The target was aspartyl-tRNA amidotransferase from Acetobacteraceae, possibly a single domain of it.

Target sequence: MSLREQITAATKSAMLARDAARTSTLRMIQARLKDTDIAARPSGVTEVPDAEIFAMLRSMIKSRRDSVTLYRQGGREELAAKEEAEIAVIEEFLPQTLTGPALDMGQASGVVKAALS

Starting nanobody, numbered sequentially along the chain: QVQLVESGGGSVQAGGSLRLSCAASGSISSLEAMGWFRQAPGKEREGVAALSLLTGLTYYADSVKGRFTVSLDNAKNTVYLQMNSLKPEDTALYYCAAGKTYRYRNLRPEEYDYWGQGTQVTVSA

Predicted complex (target, then binder):
Amino acid sequence: MSLREQITAATKSAMLARDAARTSTLRMIQARLKDTDIAARPSGVTEVPDAEIFAMLRSMIKSRRDSVTLYRQGGREELAAKEEAEIAVIEEFLPQTLTGPALDMGQASGVVKAALS
Amino acid sequence: QVQLVESGGGSVQAGGSLRLSCAASGSISSLEAMGWFRQAPGKEREGVAALSLLTGLTYYADSVKGRFTVSLDNAKNTVYLQMNSLKPEDTALYYCAAGKTYRYRNLRPEEYDYWGQGTQVTVSA
């Protein structure tokens, strides 16, 4: 099952379970994926491969981690917790070795290639 | 603010090798992409290689594919361009570039936010 199919299936499951917060996060992932496909059209593709979906997911996590840091510095723990819950949902679609903030490029490219095979 | 400093340029005979370095400093945690570009006299700047800082995957221009390799030393915040089997047509001023937004297969210079000063590579026949 491709990563794109996994995200679609998870969104449908969350909707059927009436999990509003999870559904909202999954819909944000789907919207970002649609935008990512559109942005890739000058490169001659209609849908980006799974490796590029990993890049997209990591970008979404990076943005949310920056927000968590700022919210905690400002004493906004409830907003930080919301961001962390969203990160947890996004991480469901990443290999464990791609979920950390630091990335060794030699190891990362090998992990991405292995996860796609 | 991000600063990029290239080094390692020089003169080499055709068939030779060079390794370029690009040291990044400043607010580098904001970066999602790095790339190498080159500009020969009288020509437009062209993309050579791109590196995703999100996945570590690389993309190369057809003219250098199989000959050039990008790598990253994360501890030194330094990106390398290993150039093998050099040809006279590789002669150019080589630039390191960095971007806050990663884009798929991005060899378009207008998509990059930060630039180094360039380092000269000259390949004689």

None of these binders was made or tested; all structures and binding effects are predictions.

## Candidate 1: L53I and Y104L

In the starting design, which served as the reference, binder L53 in CDR2 only grazed target M105. Y104 in CDR3 lay against target A40, V45, P49 and E52 and made a backbone hydrogen bond to S43. With L53I and Y104L, predicted binding was greatly reduced, and the binder could not be placed with confidence. Leucine may have covered too little of the surface under the tyrosine ring, though either change could have been responsible.

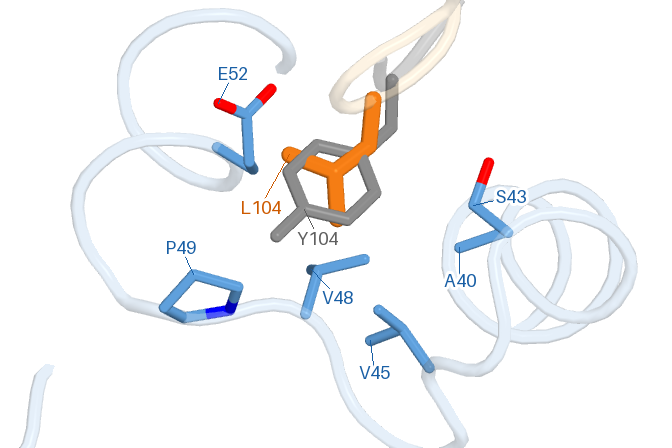
Y104L, with the old side chain gray, the new one orange, and target residues including A40, V45, P49 and E52 blue. These views use one predicted model apiece and draw its polar contacts as dashes; the text counts only contacts that most of the models share.

## Candidate 2: E32G and L51H

E32G removed a CDR1 side chain that hydrogen-bonded to target S59, while L51H replaced a leucine lightly touching target M105. The candidate ranked far below the reference and had no reliable bound arrangement. Glycine cannot supply a side-chain hydrogen bond, and polar histidine may have suited the methionine less than leucine did.

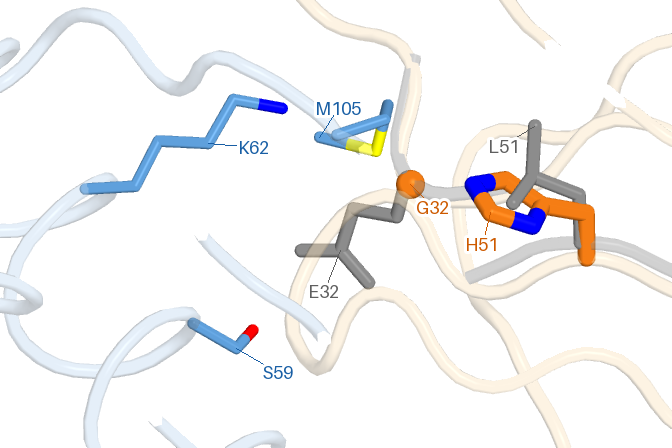
E32G and L51H, overlaid on the reference pose, with target S59, K62 and M105.

## Candidate 3: E32N and L53W

E32N shortened and neutralized the partner of target S59, and L53W enlarged a residue at the edge of target M105. Together they were predicted to diminish binding sharply. No dependable complex emerged. Asparagine may have fallen short of the serine, or tryptophan may have lacked room.

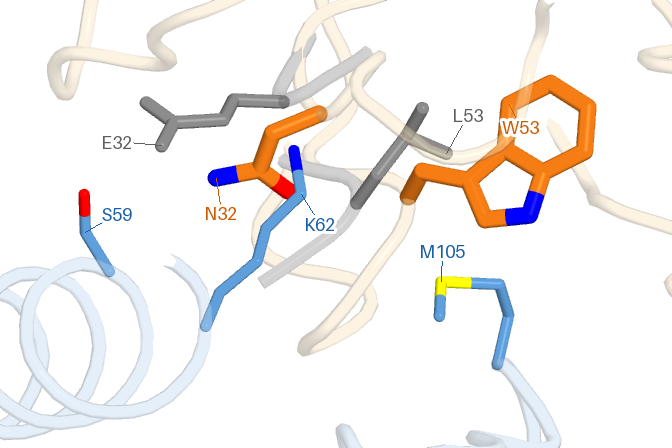
E32N and L53W, overlaid on the reference pose, with target S59, K62 and M105.

## Candidate 4: L54I and G56D

Binder L54 rested on A55, R58 and S59 of a target helix, with a backbone hydrogen bond to R58, while G56 brushed target M105 and S109. The changes L54I and G56D made the nanobody much less likely to bind, by the model, and left its position uncertain. Isoleucine branches closer to the backbone than leucine and might have fitted the helix poorly; aspartate might have put a charge beside the nonpolar methionine.

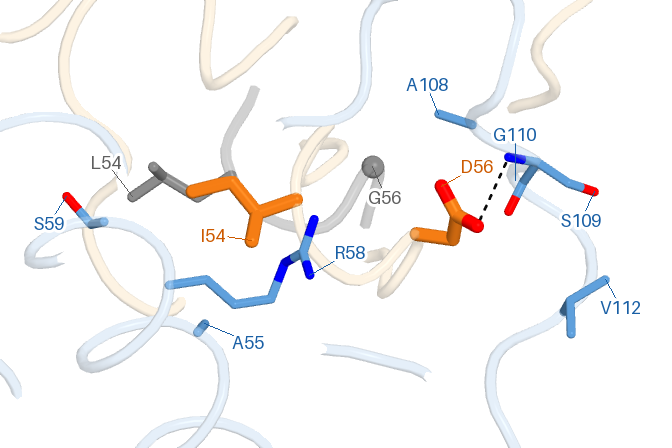
L54I and G56D with target residues including A55, R58, S59 and S109.

## Candidate 5: L53I and Y104V

L53I, beside target M105, was now paired with Y104V, which removed the ring lying on target A40, V45, P49 and E52. Predicted binding was reduced.

V104 sat against target T36, A39, A40, V48 and E52, and I53 skimmed target A102 and L103. Binder E32 gained a salt bridge to target K62, and Y59 a hydrogen bond to target E52, but S29 lost its bond to K62 and L57 its contact with target S109. These exchanges suggested a shifted, less favorable fit. Alongside L53I, valine nevertheless cost less than leucine had.

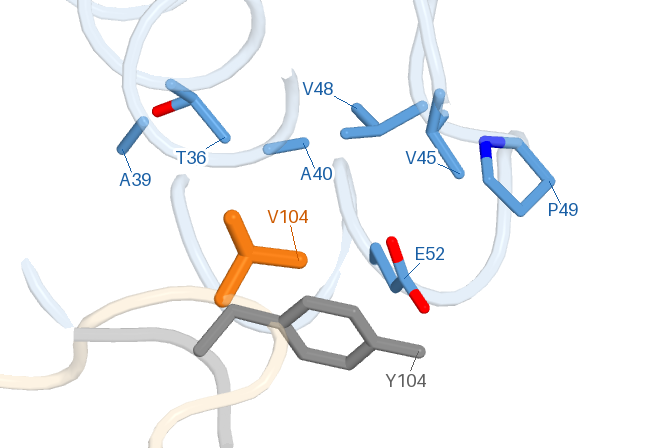
Y104V with target residues including T36, A39, A40, V48 and E52.

## Candidate 6: L53P and G56N

L53P and G56N altered CDR2 residues that had only glancing contact with target M105 and, for G56, S109. The pair was expected to hurt badly, and the model found no convincing placement. Such faint contacts hardly explained the loss. Proline restricts the backbone whereas glycine frees it, so the loop may have changed shape.

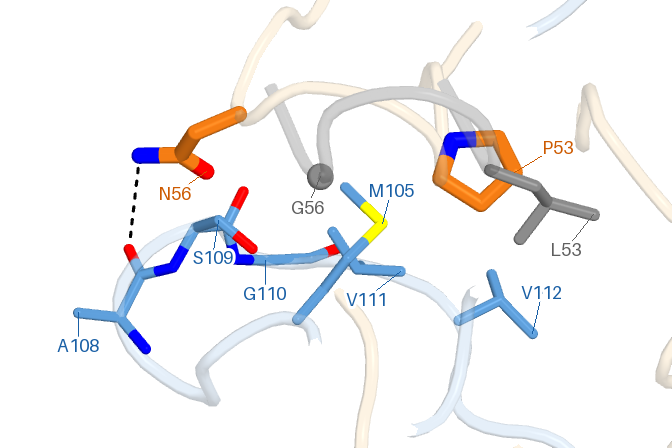
G56N and L53P with target residues including M105, A108, S109 and V112.

## Candidate 7: L54H and L57F

Binder L54 lay on target A55, R58 and S59, and L57 on target S109, V112 and K113. Introducing rings through L54H and L57F sent the candidate far down the ranking, without a trustworthy pose. Flat, rigid side chains may have fitted these helical surfaces less well than leucine, although their separate effects were unknown.

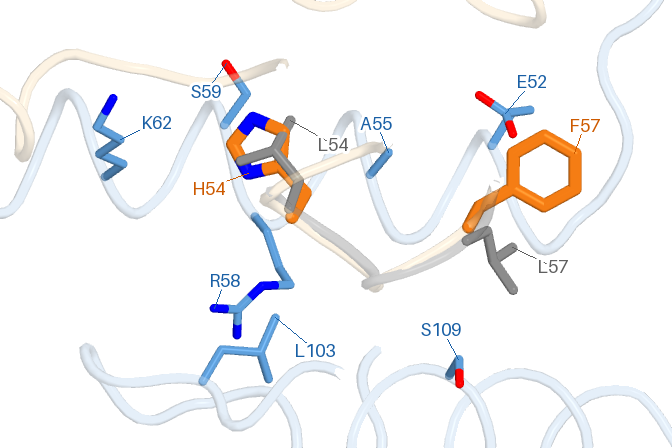
L54H and L57F, overlaid on the reference pose, with target residues including A55, R58, S59 and S109.

## Candidate 8: S52Y and Y104W

S52Y enlarged a binder residue that scarcely reached target M105, and Y104W enlarged the ring on target A40, V45, P49 and E52. Predicted binding fell steeply, and the bound geometry was unresolved. Crowding at either site was plausible; keeping position 104 aromatic was not enough in this pairing.

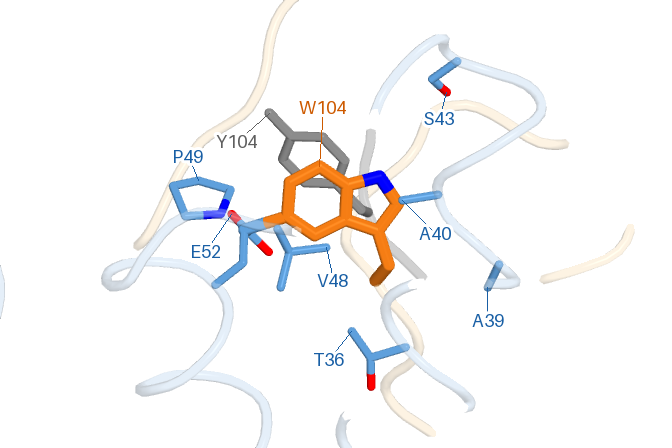
Y104W with target residues including A40, S43, P49 and E52.

## Candidate 9: L54V and R105L

L54V shortened the side chain on target A55, R58 and S59, while R105L removed a CDR3 charge in slight contact with target S43. By the model, this nanobody was far less likely to bind, and it had no well-defined position. Valine, like isoleucine and histidine before it, may have failed to reproduce leucine's fit, but the lost arginine could also have mattered.

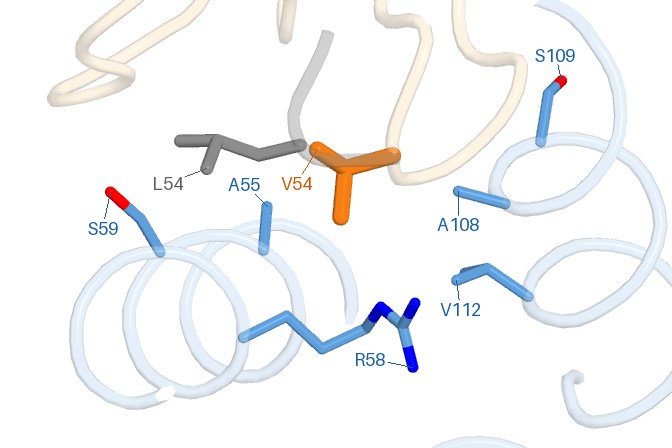
L54V with target residues including A55, R58 and S59.

## Candidate 10: S29N and R108A

Binder S29 in CDR1 made a backbone hydrogen bond to target K62, and R108 in CDR3 grazed target S43. With S29N and R108A, predicted binding was improved, and both changes were carried into a new reference.

N29 kept the bond, as a backbone interaction often allows, and binder A108 had no persistent target contact. Binder Y59 gained a hydrogen bond to target E52. Meanwhile L57 lost contact with target S109, and Y104 lost its bond to target S43 and its packing on P49. The new bond may have helped, but the contacts did not clearly explain the gain or single out either change.

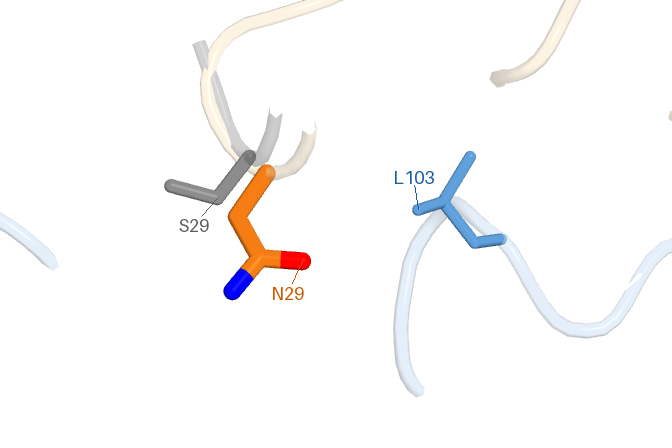
S29N with target L103.

## Candidate 11: L54I and G56D

L54I and G56D were repeated on the new reference, where L54 still lay on target A55, R58 and S59, and G56 now made a backbone hydrogen bond to target S109. The candidate ranked far lower and again could not be positioned reliably. The same result in both backgrounds suggested a local problem in CDR2.

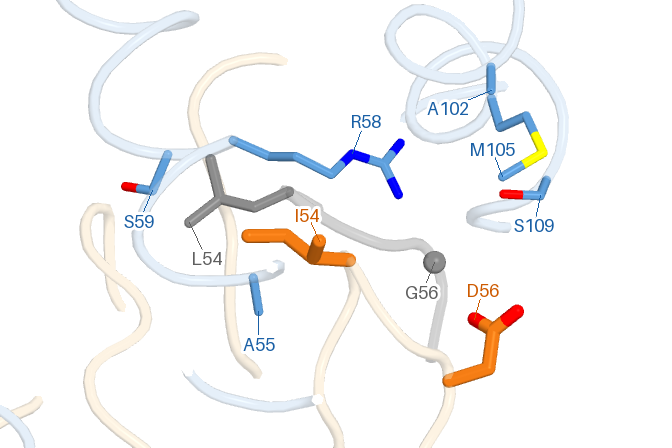
L54I and G56D with target residues including A55, R58, M105 and S109.

## Candidate 12: S30T and Y59W

Binder S30 made a backbone hydrogen bond to target K62, and Y59 hydrogen-bonded to target E52. The combination of S30T and Y59W was predicted to diminish binding. T30 retained its bond, but W59 only brushed E52, which formed a salt bridge with binder R105. Losing the tyrosine hydroxyl, a good donor to a carboxylate, may have outweighed that gain.

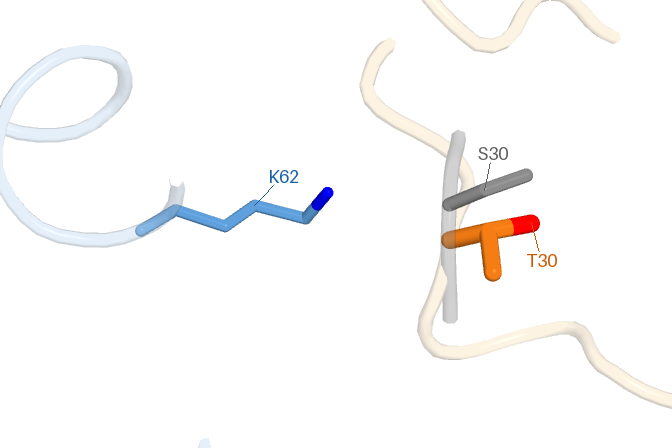
S30T with target K62.

## Candidate 13: S30P and Y59W

S30P and Y59W changed the same partners of target K62 and E52. This time predicted binding was greatly reduced. P30 kept the backbone bond, and W59 leaned on E52 without a hydrogen bond. Only position 30 differed from candidate 12, so proline accounted for the further drop, perhaps by constraining CDR1.

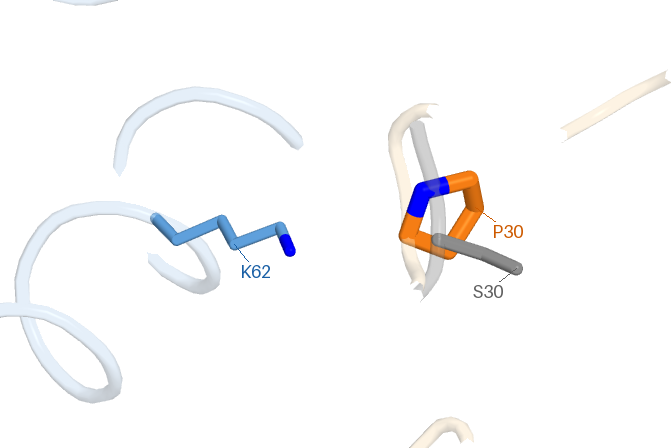
S30P with target K62.

## Candidate 14: S30W and L54Y

S30W and L54Y put large aromatics where the binder had bonded to target K62 and rested on target A55, R58 and S59. The changes were expected to hurt severely, and no credible complex was obtained. Tryptophan may have disturbed CDR1, and the result again fitted a preference for leucine's shape at position 54.

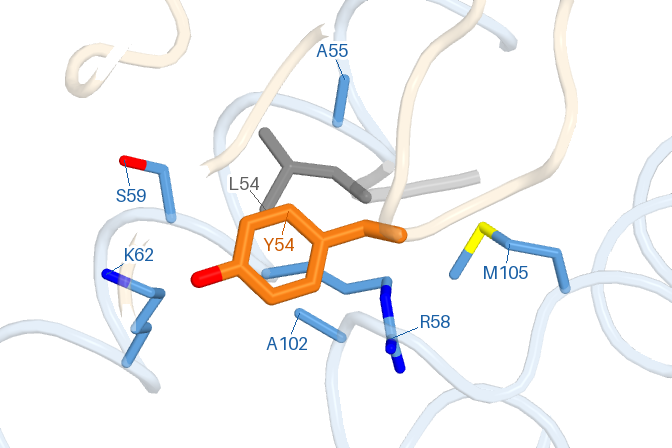
L54Y, overlaid on the reference pose, with target residues including A55, R58, S59 and K62.

## Candidate 15: G56Y and R103S

G56Y added a ring where glycine had made a backbone hydrogen bond to target S109. R103S shortened a CDR3 residue in faint contact with target A39 and E52. The pair was predicted to boost binding, and both changes were kept.

Y56 settled against target M105 and A108, while S103 made no lasting contact. Binder L51 gained packing on M105, Y104 regained target P49, and L31 made a backbone hydrogen bond to target K62, although T55 lost its backbone bond to S109. Covering the nonpolar methionine and alanine probably helped, a task less suited to the aspartate and asparagine tried earlier. Removing the arginine may also have contributed.

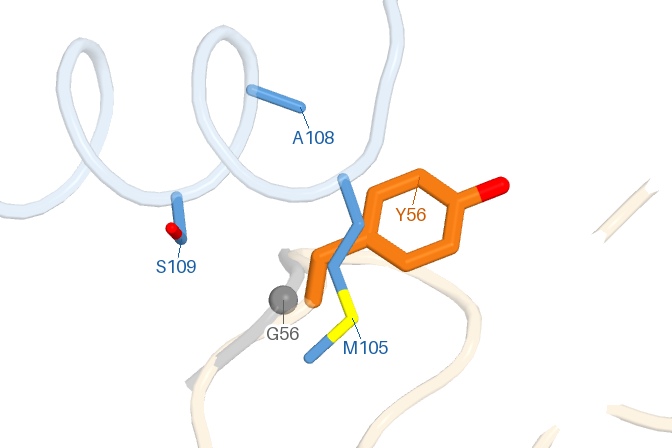
G56Y with target M105, A108 and S109.

## The resulting design and what the target favored

Candidate 15 was the best overall, carrying S29N, G56Y, R103S and R108A. It ranked far higher than the start, with moderate confidence in its predicted interface.

Final sequence: QVQLVESGGGSVQAGGSLRLSCAASGSINSLEAMGWFRQAPGKEREGVAALSLLTYLTYYADSVKGRFTVSLDNAKNTVYLQMNSLKPEDTALYYCAAGKTYSYRNLAPEEYDYWGQGTQVTVSA

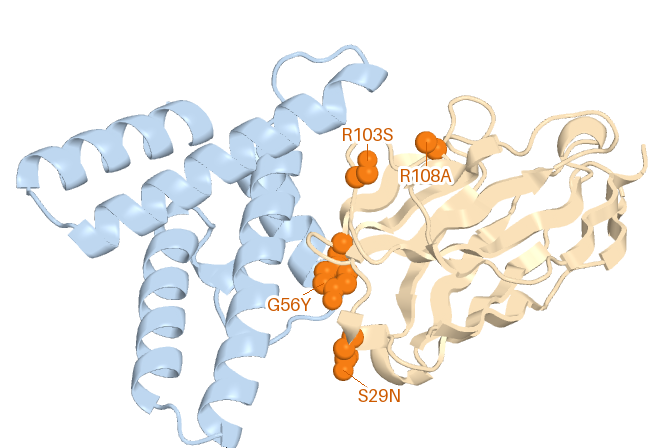
The final complex, with the target pale blue, the binder pale orange, and side chains that differ from the start as orange spheres.

The predictions favored a largely nonpolar CDR2 against the target's helices: leucine at 54 on target A55, R58 and S59, threonine at 55 on target F54 and A55, and leucine at 57 on target V112 and K113. Leucine at 51 and tyrosine at 56 covered target M105.

Polar contacts flanked this patch. The backbone of binder residues 29 to 31 bonded to target K62, glutamate at 32 to target S59, and tyrosines at 59 and 102 to target E52. Tyrosine at 104 spread across target A40, S43, V45, P49 and E52, with binder R105 against target P42. The arginines at binder positions 103 and 108 appeared dispensable.

The predictions disfavored candidates that replaced binder E32, L53, L54, Y59 or Y104, put proline at 30, or placed a short polar side chain at 56. Because changes came in pairs, most of these single-position preferences remained inferences.